# A nanobody against a regulator of ribonuclease activity B domain

The target is a regulator of ribonuclease activity B domain-containing protein from Gammaproteobacteria.

Target sequence: MNFPDDTDGDVLRSLDESGFDFSKPTTIDFNIDFVSWPPHPDAISKLKEFAGAVEIYEPDEEYSGYVLFNIHQILSYELVIDTQENVTTLMAEYGGVCESWGVFS

Starting nanobody (VHH): QVQLVESGGGMVQPGGSLRLSCAASGFTFRKSLMSWVRRAPGKGPEWVSTIRPRTLTTNYADSVKGRFTISRDNAKNTLYLQMNSLKPEDTALYYCAARDLKTFDPHWGQGTQVTVSS

Predicted complex (target, then binder):
């Protein structure tokens, strides 16, 4: 498969090379970083409306705090780009940025 | 730094049961996605099961669904796999895997051998 020559395309290309099945829906995890911790409660409420559920990870010695949500869909470049852009727009007033994602299985 | 040590493998007859354990250290276990992956002789890795850290949502490969149960004990930093109704095709080296949900980088154990033969 042909993917754009950027960070998201690089991840997708690596998955293709390892035999990932792009024909089946999969759980796609997205991370949201915030400029300050904790995020405003309204940010969490809006993310739950968008994604149904979220996972909240408090700051520790390794990482600042972050929030994770997932979707279960066919993985594509357009999906991950649109999701990151839409969620970043939704979180902008709360200092949130969605710019990383991953899959399992 | 990161250590994953599997145990509980062995030889068992078809229809038998085994419980695998994975002792984890060197990372924040309660924040990590934990998986079991197996490698049968002459084959590549096959994902078996995953358990999420906060929701405790579990997922299983179709080949093991209904027979295997993944669980975790965050207080003991230990992952488990209860394997029931074992079949010869379950014969494999079973690996514990951890993934950081921030970076998605995997870490693997050394594996424990499960052999199912009549």
């Amino acid at each position: 498969m042909n993917f754009p020559d950027d960070t998201d395309g690089d991840v997708l290309r690596s998955l293709d090379e390892s035999g990932f099945d792009f024909s089946k829906p999969t759980t796609i995890d997205f991370n949201i970083d915030f400029v300050s911790w904790p995020p405003h409660p309204d940010a969490i409420s809006k993310l739950k409306e968008f994604a149904g559920a979220v996972e909240i990870y408090e700051p520790d010695e390794e990482y600042s705090g972050y929030v994770l949500f997932n979707i279960h869909q066919i993985l594509s470049y357009e999906l991950v780009i649109d999701t990151q852009e839409n969620v970043t727009t939704l979180m902008a007033e709360y200092g949130g940025v969605c710019e990383s994602w991953g899959v399992f299985s | 730094q990161v250590q994953l040590v599997e145990s509980g493998g062995g030889m068992v007859q078809p229809g038998g049961s085994l419980r695998l354990s994975c002792a984890a250290s060197g990372f924040t276990f309660r924040k990590s996605l934990m998986s079991w992956v197996r490698r049968a002789p002459g084959k590549g890795p096959e994902w078996v099961s995953t358990i999420r850290p906060r929701t405790l949502t579990t997922n299983y490969a179709d080949s093991v669904k209904g027979r295997f149960t993944i669980s975790r004990d965050n207080a003991k930093n230990t992952l488990y796999l209860q394997m029931n109704s074992l079949k010869p095709e379950d014969t494999a080296l079973y690996y514990c895997a951890a993934r950081d949900l921030k970076t998605f980088d995997p870490h693997w154990g050394q594996g424990t051998q499960v052999t199912v033969s009549s």

Residues are numbered sequentially along each chain, not by an antibody convention. Every structure and outcome here is computed, and none is measured.

The site spans several target strands and their adjoining loops. It mixes acidic residues (D29, D33, E55, E58, D60, E62) with aromatic ones (Y57, Y63, Y66, W101, F104), alongside N31 and L68. In the starting binder, CDR1 reaches target D60, CDR2 lies against E55 and Y57, and CDR3 stretches from Y63 past N31 to the target's C-terminal segment. Both chains have an F104.

Each trial makes a replacement in the incumbent, the best design so far, and is compared with it.

## Trial 1: P106Q

Binder P106, in CDR3, has no lasting contact with the target. With glutamine there, the design ranks better and becomes the incumbent.

Q106 rests against target F104 and hydrogen-bonds to the backbone of target S105. Nearby contacts rearrange: target F104 exchanges binder L33 for framework residues V37 and W47, and W47 leaves S105. Binder R99 gains target V103, while binder L101 loses target Y57. Removing proline's backbone constraint and adding an amide may help seat the target's tail against the framework.

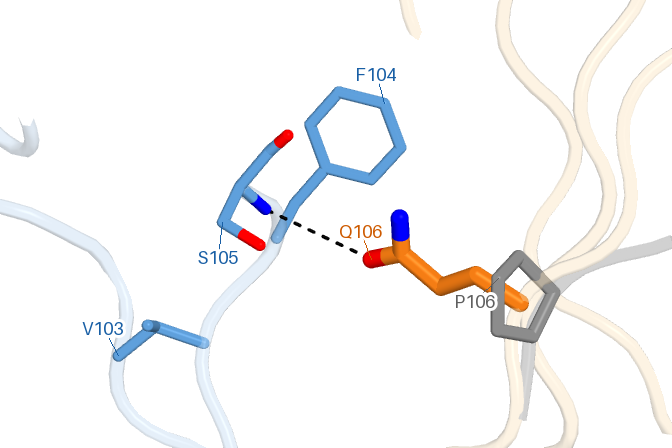
P106Q, with the old side chain gray, the new one orange, and target V103, F104 and S105 blue. Throughout, dashed lines are the polar contacts of just the one model drawn; the discussion ignores those that don't recur across predictions.

## Trial 2: Q106W

Tryptophan replaces binder Q106, which touches target F104 and bonds to the S105 backbone. The result is a large predicted loss, and glutamine stays. The variant has no reliable binding geometry, but the bulky indole could plausibly crowd the target's tail.

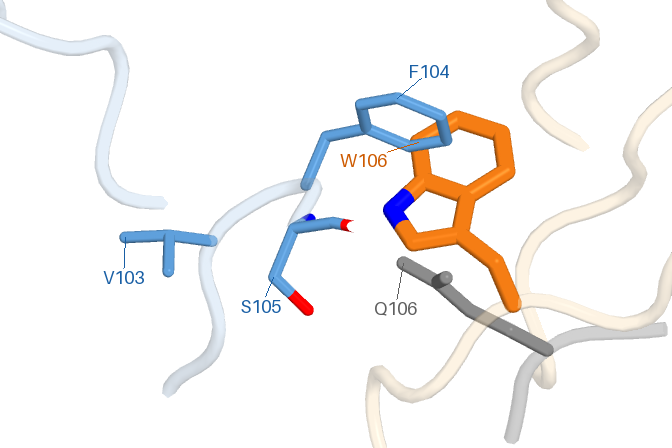
Q106W, superimposed on the earlier design's pose, beside target V103, F104 and S105.

## Trial 3: K31R

In CDR1, binder K31 lies against target Y57, bonds to the E58 backbone and forms a salt bridge with D60. Arginine leaves predicted affinity essentially unchanged and is not carried forward.

R31 keeps Y57 and D60 and reaches target Y63 and Y66, but gives up the E58 bond. Binder K102 gains a backbone hydrogen bond to Y66, while binder D100 loses Y63 and binder R54 loses its bond to the target I56 backbone. With the charge conserved, these exchanges appear to cancel.

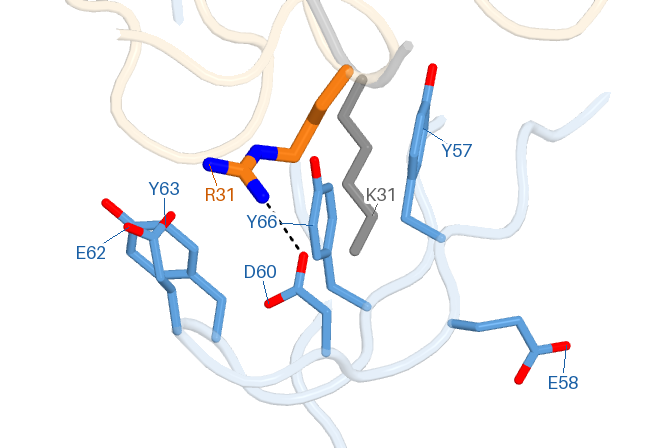
K31R among target Y57, E58, D60, Y63 and Y66.

## Trial 4: D100Y

Binder D100, in CDR3, touches and hydrogen-bonds to target Y63, close to the like charge of E62. Tyrosine is predicted to weaken binding, so aspartate remains. The new contacts are uncertain. Any relief of repulsion may be outweighed by the cost of fitting a ring where a short hydrogen-bond acceptor sits.

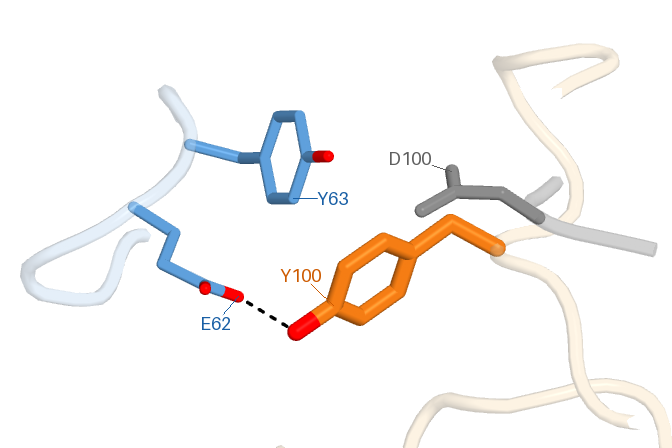
D100Y next to target E62 and Y63.

## Trial 5: F104V

The binder's own F104, in CDR3, covers target D29, N31, W101 and G102. With valine in its place, predicted affinity decreases sharply, and the incumbent stands. No dependable complex emerges. Glycine leaves room on a strand's surface for a flat ring, and valine is probably too short to fill it.

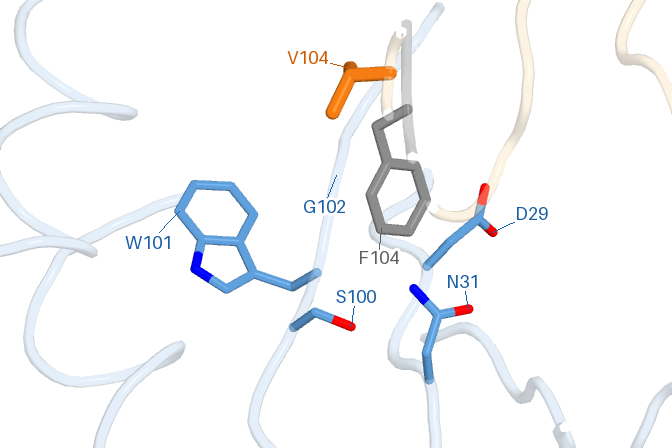
Binder F104V with target D29, N31, S100, W101 and G102.

## Trial 6: T103V

Binder T103, which leans on target Y63 from CDR3, becomes valine. This variant ranks worse and is set aside. Its placement on the target is unresolved. The two side chains are nearly the same shape, so the hydroxyl may matter, although the contact with Y63 does not explain why.

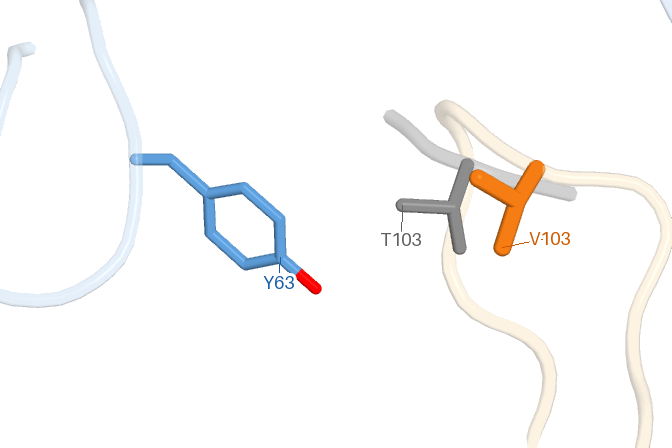
Binder T103V beside target Y63.

## Trial 7: R52Y

In CDR2, binder R52 forms salt bridges with target D29 and E55. Replacement by tyrosine brings a predicted loss, and arginine is retained. The variant cannot be positioned with confidence. A neutral phenol presumably cannot compensate these neighbouring carboxylates as a positive guanidinium group does.

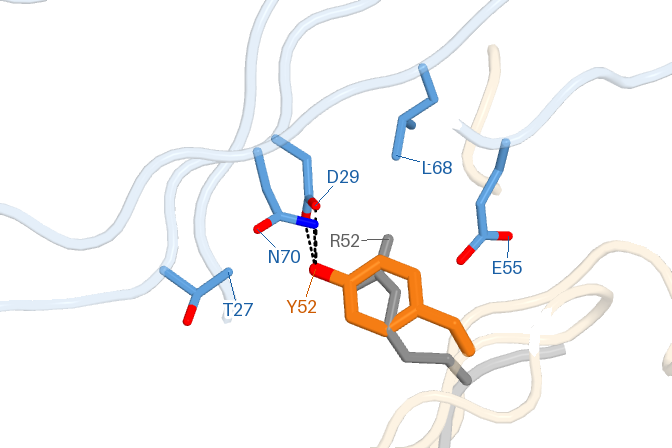
R52Y with target T27, D29, E55, L68 and N70.

## Trial 8: F104L

Leucine takes the place of binder F104 over target D29, N31, W101 and G102. Predicted affinity decreases, leaving the incumbent unchanged. There is no trustworthy pose, but the loss is milder than with valine. This suggests that a longer aliphatic chain replaces part of the ring's surface without matching its flat shape.

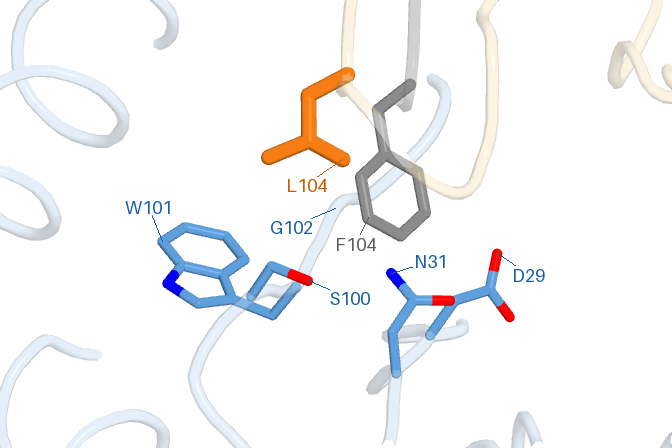
Binder F104L near target D29, N31, S100, W101 and G102.

## Trial 9: K102W

Binder K102, in CDR3, pairs with target D33, lies along Y63 and Y66, and hydrogen-bonds through its backbone to N31. The tryptophan variant ranks far worse and is dropped. Its contacts cannot be assigned. The indole removes the charge that complements D33 and may be too broad for the space beside the tyrosines.

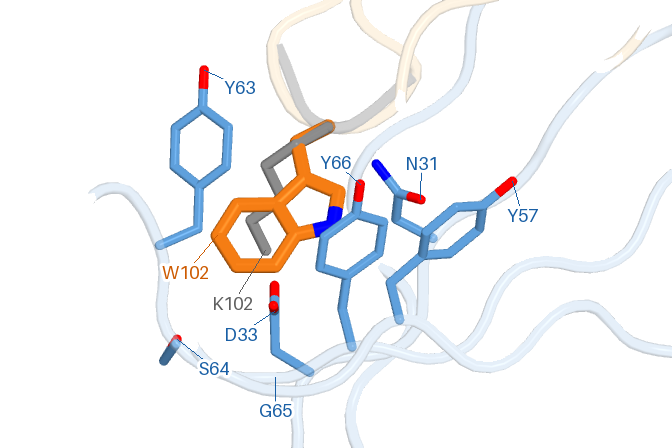
K102W, overlaid on the earlier design's pose, with target N31, D33, Y57, Y63 and Y66.

## Trial 10: Q106N

Binder Q106, in contact with target F104 and the S105 backbone, is changed to asparagine. The design ranks worse, so Q106 is kept. The modelled arrangement is uncertain, but an amide one methylene shorter may fail to reach the backbone. Taken with proline and tryptophan, this points to a need for a slender polar side chain of sufficient length.

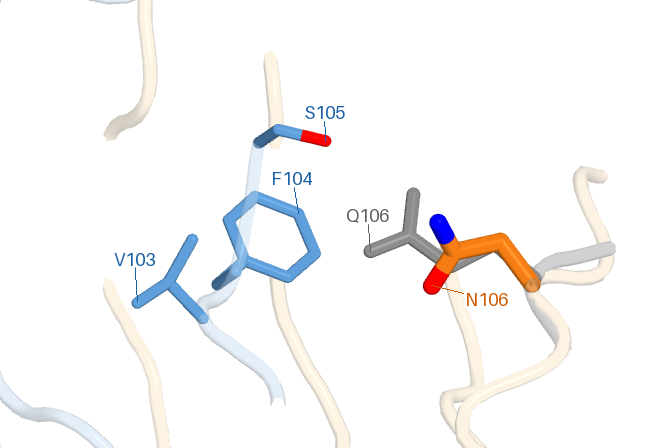
Q106N alongside target V103, F104 and S105.

## Trial 11: D100F

Phenylalanine replaces binder D100, the hydrogen-bond partner of target Y63 and neighbour of E62. It is predicted to weaken binding greatly and is not adopted. No well-defined complex results. Both aromatic replacements lose here, and the one lacking a hydroxyl loses more, consistent with a preference for a small, polar residue.

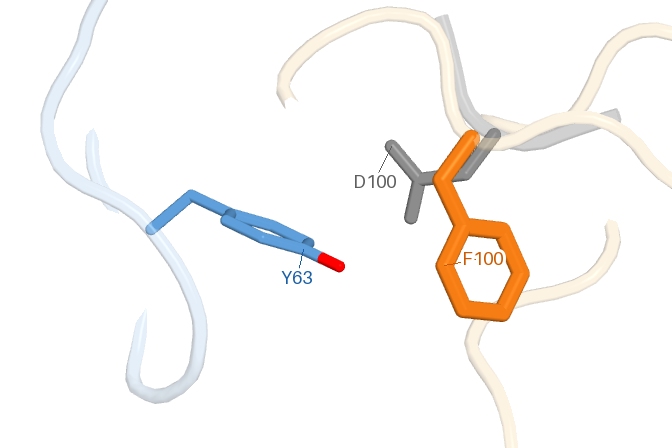
D100F next to target Y63.

## Trial 12: K102V

Binder K102, which engages target N31, D33, Y63 and Y66, now becomes valine. A large predicted loss follows, and lysine stays. The variant's binding mode is unclear. Because valine and tryptophan both fare so poorly, excess bulk is an incomplete explanation. The shared cause is more likely the loss of a flexible chain carrying a positive charge to D33.

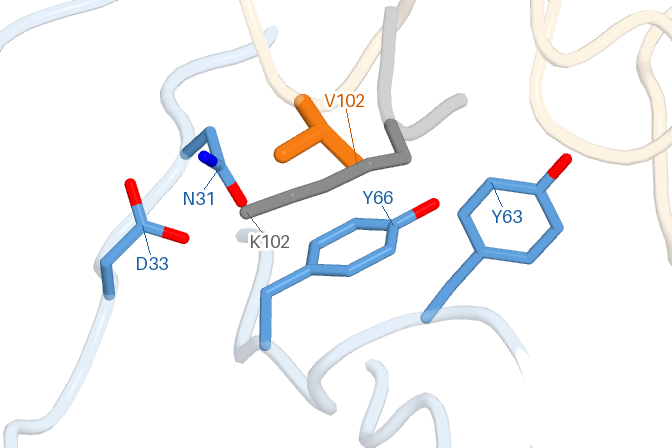
K102V among target N31, D33, Y63 and Y66.

## Trial 13: T28F

In CDR1, binder T28 hydrogen-bonds to target E62. With phenylalanine, predicted affinity decreases, and the incumbent holds. F28 lies against target E62 and Y63 but cannot make the hydrogen bond. The added contact apparently does not repay putting a nonpolar ring beside a carboxylate.

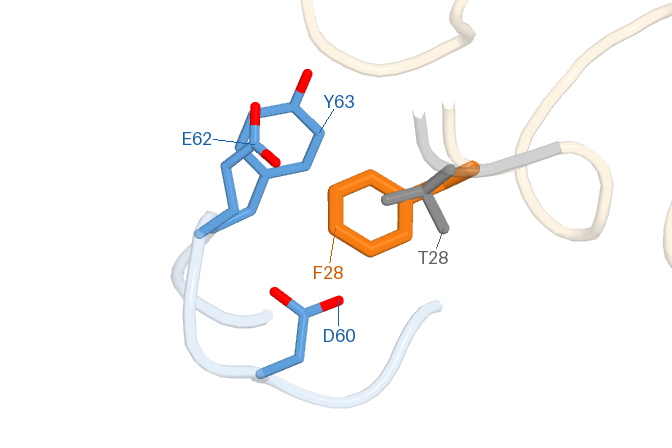
T28F with target D60, E62 and Y63.

## Trial 14: R99M

Binder R99, in CDR3, forms a salt bridge with target D29, bonds to the backbone of target V103, and touches target V103 and F104. Methionine yields a large predicted gain, and this variant becomes the incumbent.

M99 keeps the packing against V103 and F104 without arginine's polar interactions. Binder Q106 now bonds to the V103 backbone, and framework W108 meets target F104. Farther away, binder K31 trades its bond to the target E58 backbone for a salt bridge with E62.

A likely reading is that this position mainly serves nonpolar packing. Methionine avoids the cost of stripping water from a charged group, and binder R52 is still available to pair with D29.

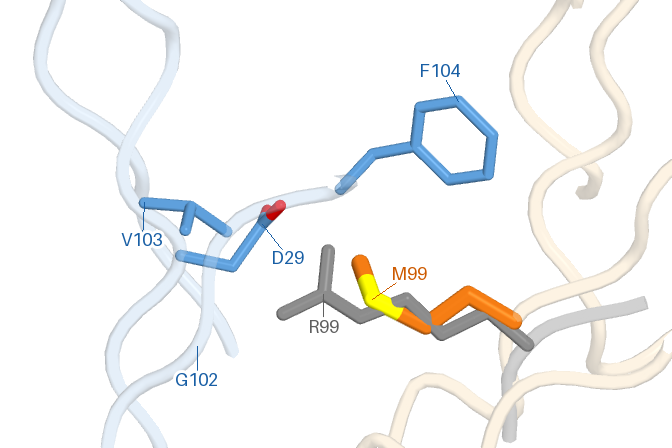
R99M beside target D29, G102, V103 and F104.

## Trial 15: L101R

Binder L101, in CDR3, sits on target L68 and hydrogen-bonds through its backbone to N31. With arginine, the design ranks far worse, so leucine is retained. New contacts cannot be read reliably. Although target D29 and E55 are nearby, a long charged chain probably suits the nonpolar spot at L68 poorly.

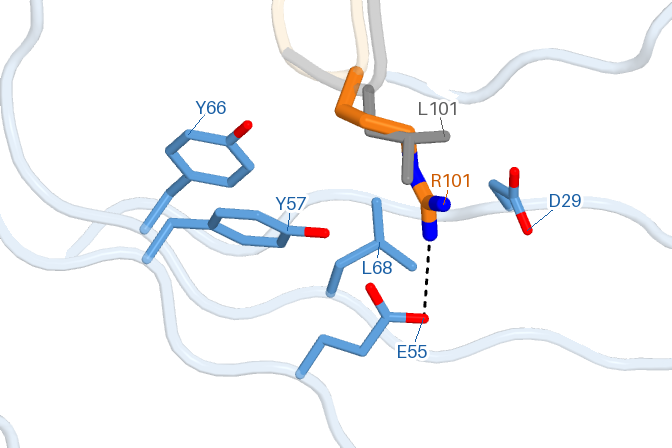
L101R with target D29, E55, Y57, Y66 and L68.

## Trial 16: F104L with M99 present

Leucine again replaces binder F104, which still covers target D29, N31, W101 and G102, this time in the incumbent carrying M99. Predicted affinity decreases steeply, and phenylalanine remains. No convincing pose is obtained. The packing around M99 evidently does not make the ring dispensable, though the contacts do not explain why the loss exceeds that in trial 8.

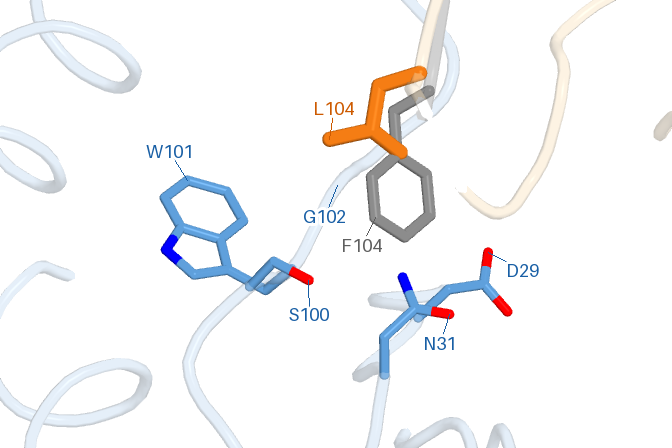
Binder F104L with target D29, N31, S100, W101 and G102.

## Trial 17: R54I

Binder R54, in CDR2, rests against target Y57. Isoleucine is predicted to strengthen binding and is carried forward.

I54 keeps the contact with Y57, and binder T55 gains a hydrogen bond to target E55. Binder K31 recovers its bond to the target E58 backbone while releasing E62. The arginine has no salt bridge to lose, so a compact hydrophobic residue may cover the tyrosine at lower cost and steady the loop.

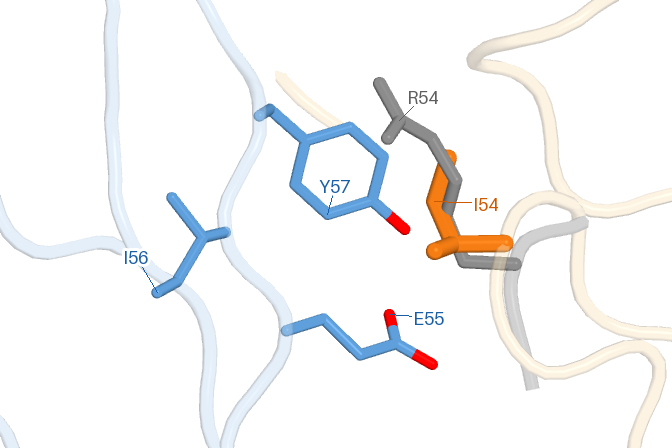
R54I near target E55, I56 and Y57.

## The resulting design

The best design combines P106Q, R99M and R54I. It ranks far better than the start, and its interface is predicted with confidence.

Final sequence: QVQLVESGGGMVQPGGSLRLSCAASGFTFRKSLMSWVRRAPGKGPEWVSTIRPITLTTNYADSVKGRFTISRDNAKNTLYLQMNSLKPEDTALYYCAAMDLKTFDQHWGQGTQVTVSS

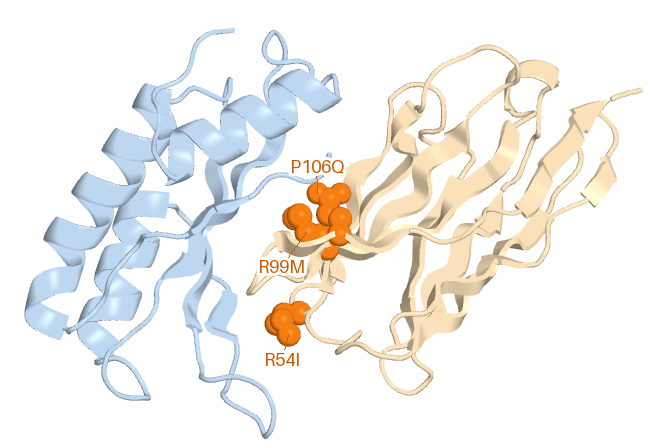
The whole final complex, with the target pale blue, the binder pale orange and the side chains that differ from the start as orange spheres.

## What the target wants from a binder

The predictions favor a CDR3 fitted closely to the target's strands. Binder F104 supplies a flat ring over target W101 and G102, L101 covers target L68, and K102 reaches target D33, while the backbones of binder L101 and K102 bond to target N31. Binder D100 and T103 outrank the less polar replacements tried, although neither makes a steady contact in the final complex.

At the target's tail, the models prefer neutral methionine at binder position 99 and the long amide of glutamine at 106. These residues join framework V37, W47 and W108 around target F104. Across the site, they prefer isoleucine at binder position 54, against target Y57, and a hydrogen-bonding threonine at 28, facing target E62.

Positive charge is favored at particular binder positions: R52 for target D29 and E55, K102 for D33, and either lysine or arginine at 31 for D60. Despite the site's acidity, arginine ranks below a hydrophobic residue at binder positions 54, 99 and 101. The predictions also argue against aromatic rings at 28, 52, 100, 102 and 106, against shortening the side chains at 102 and 106, and against exchanging the binder's F104 for a smaller aliphatic residue.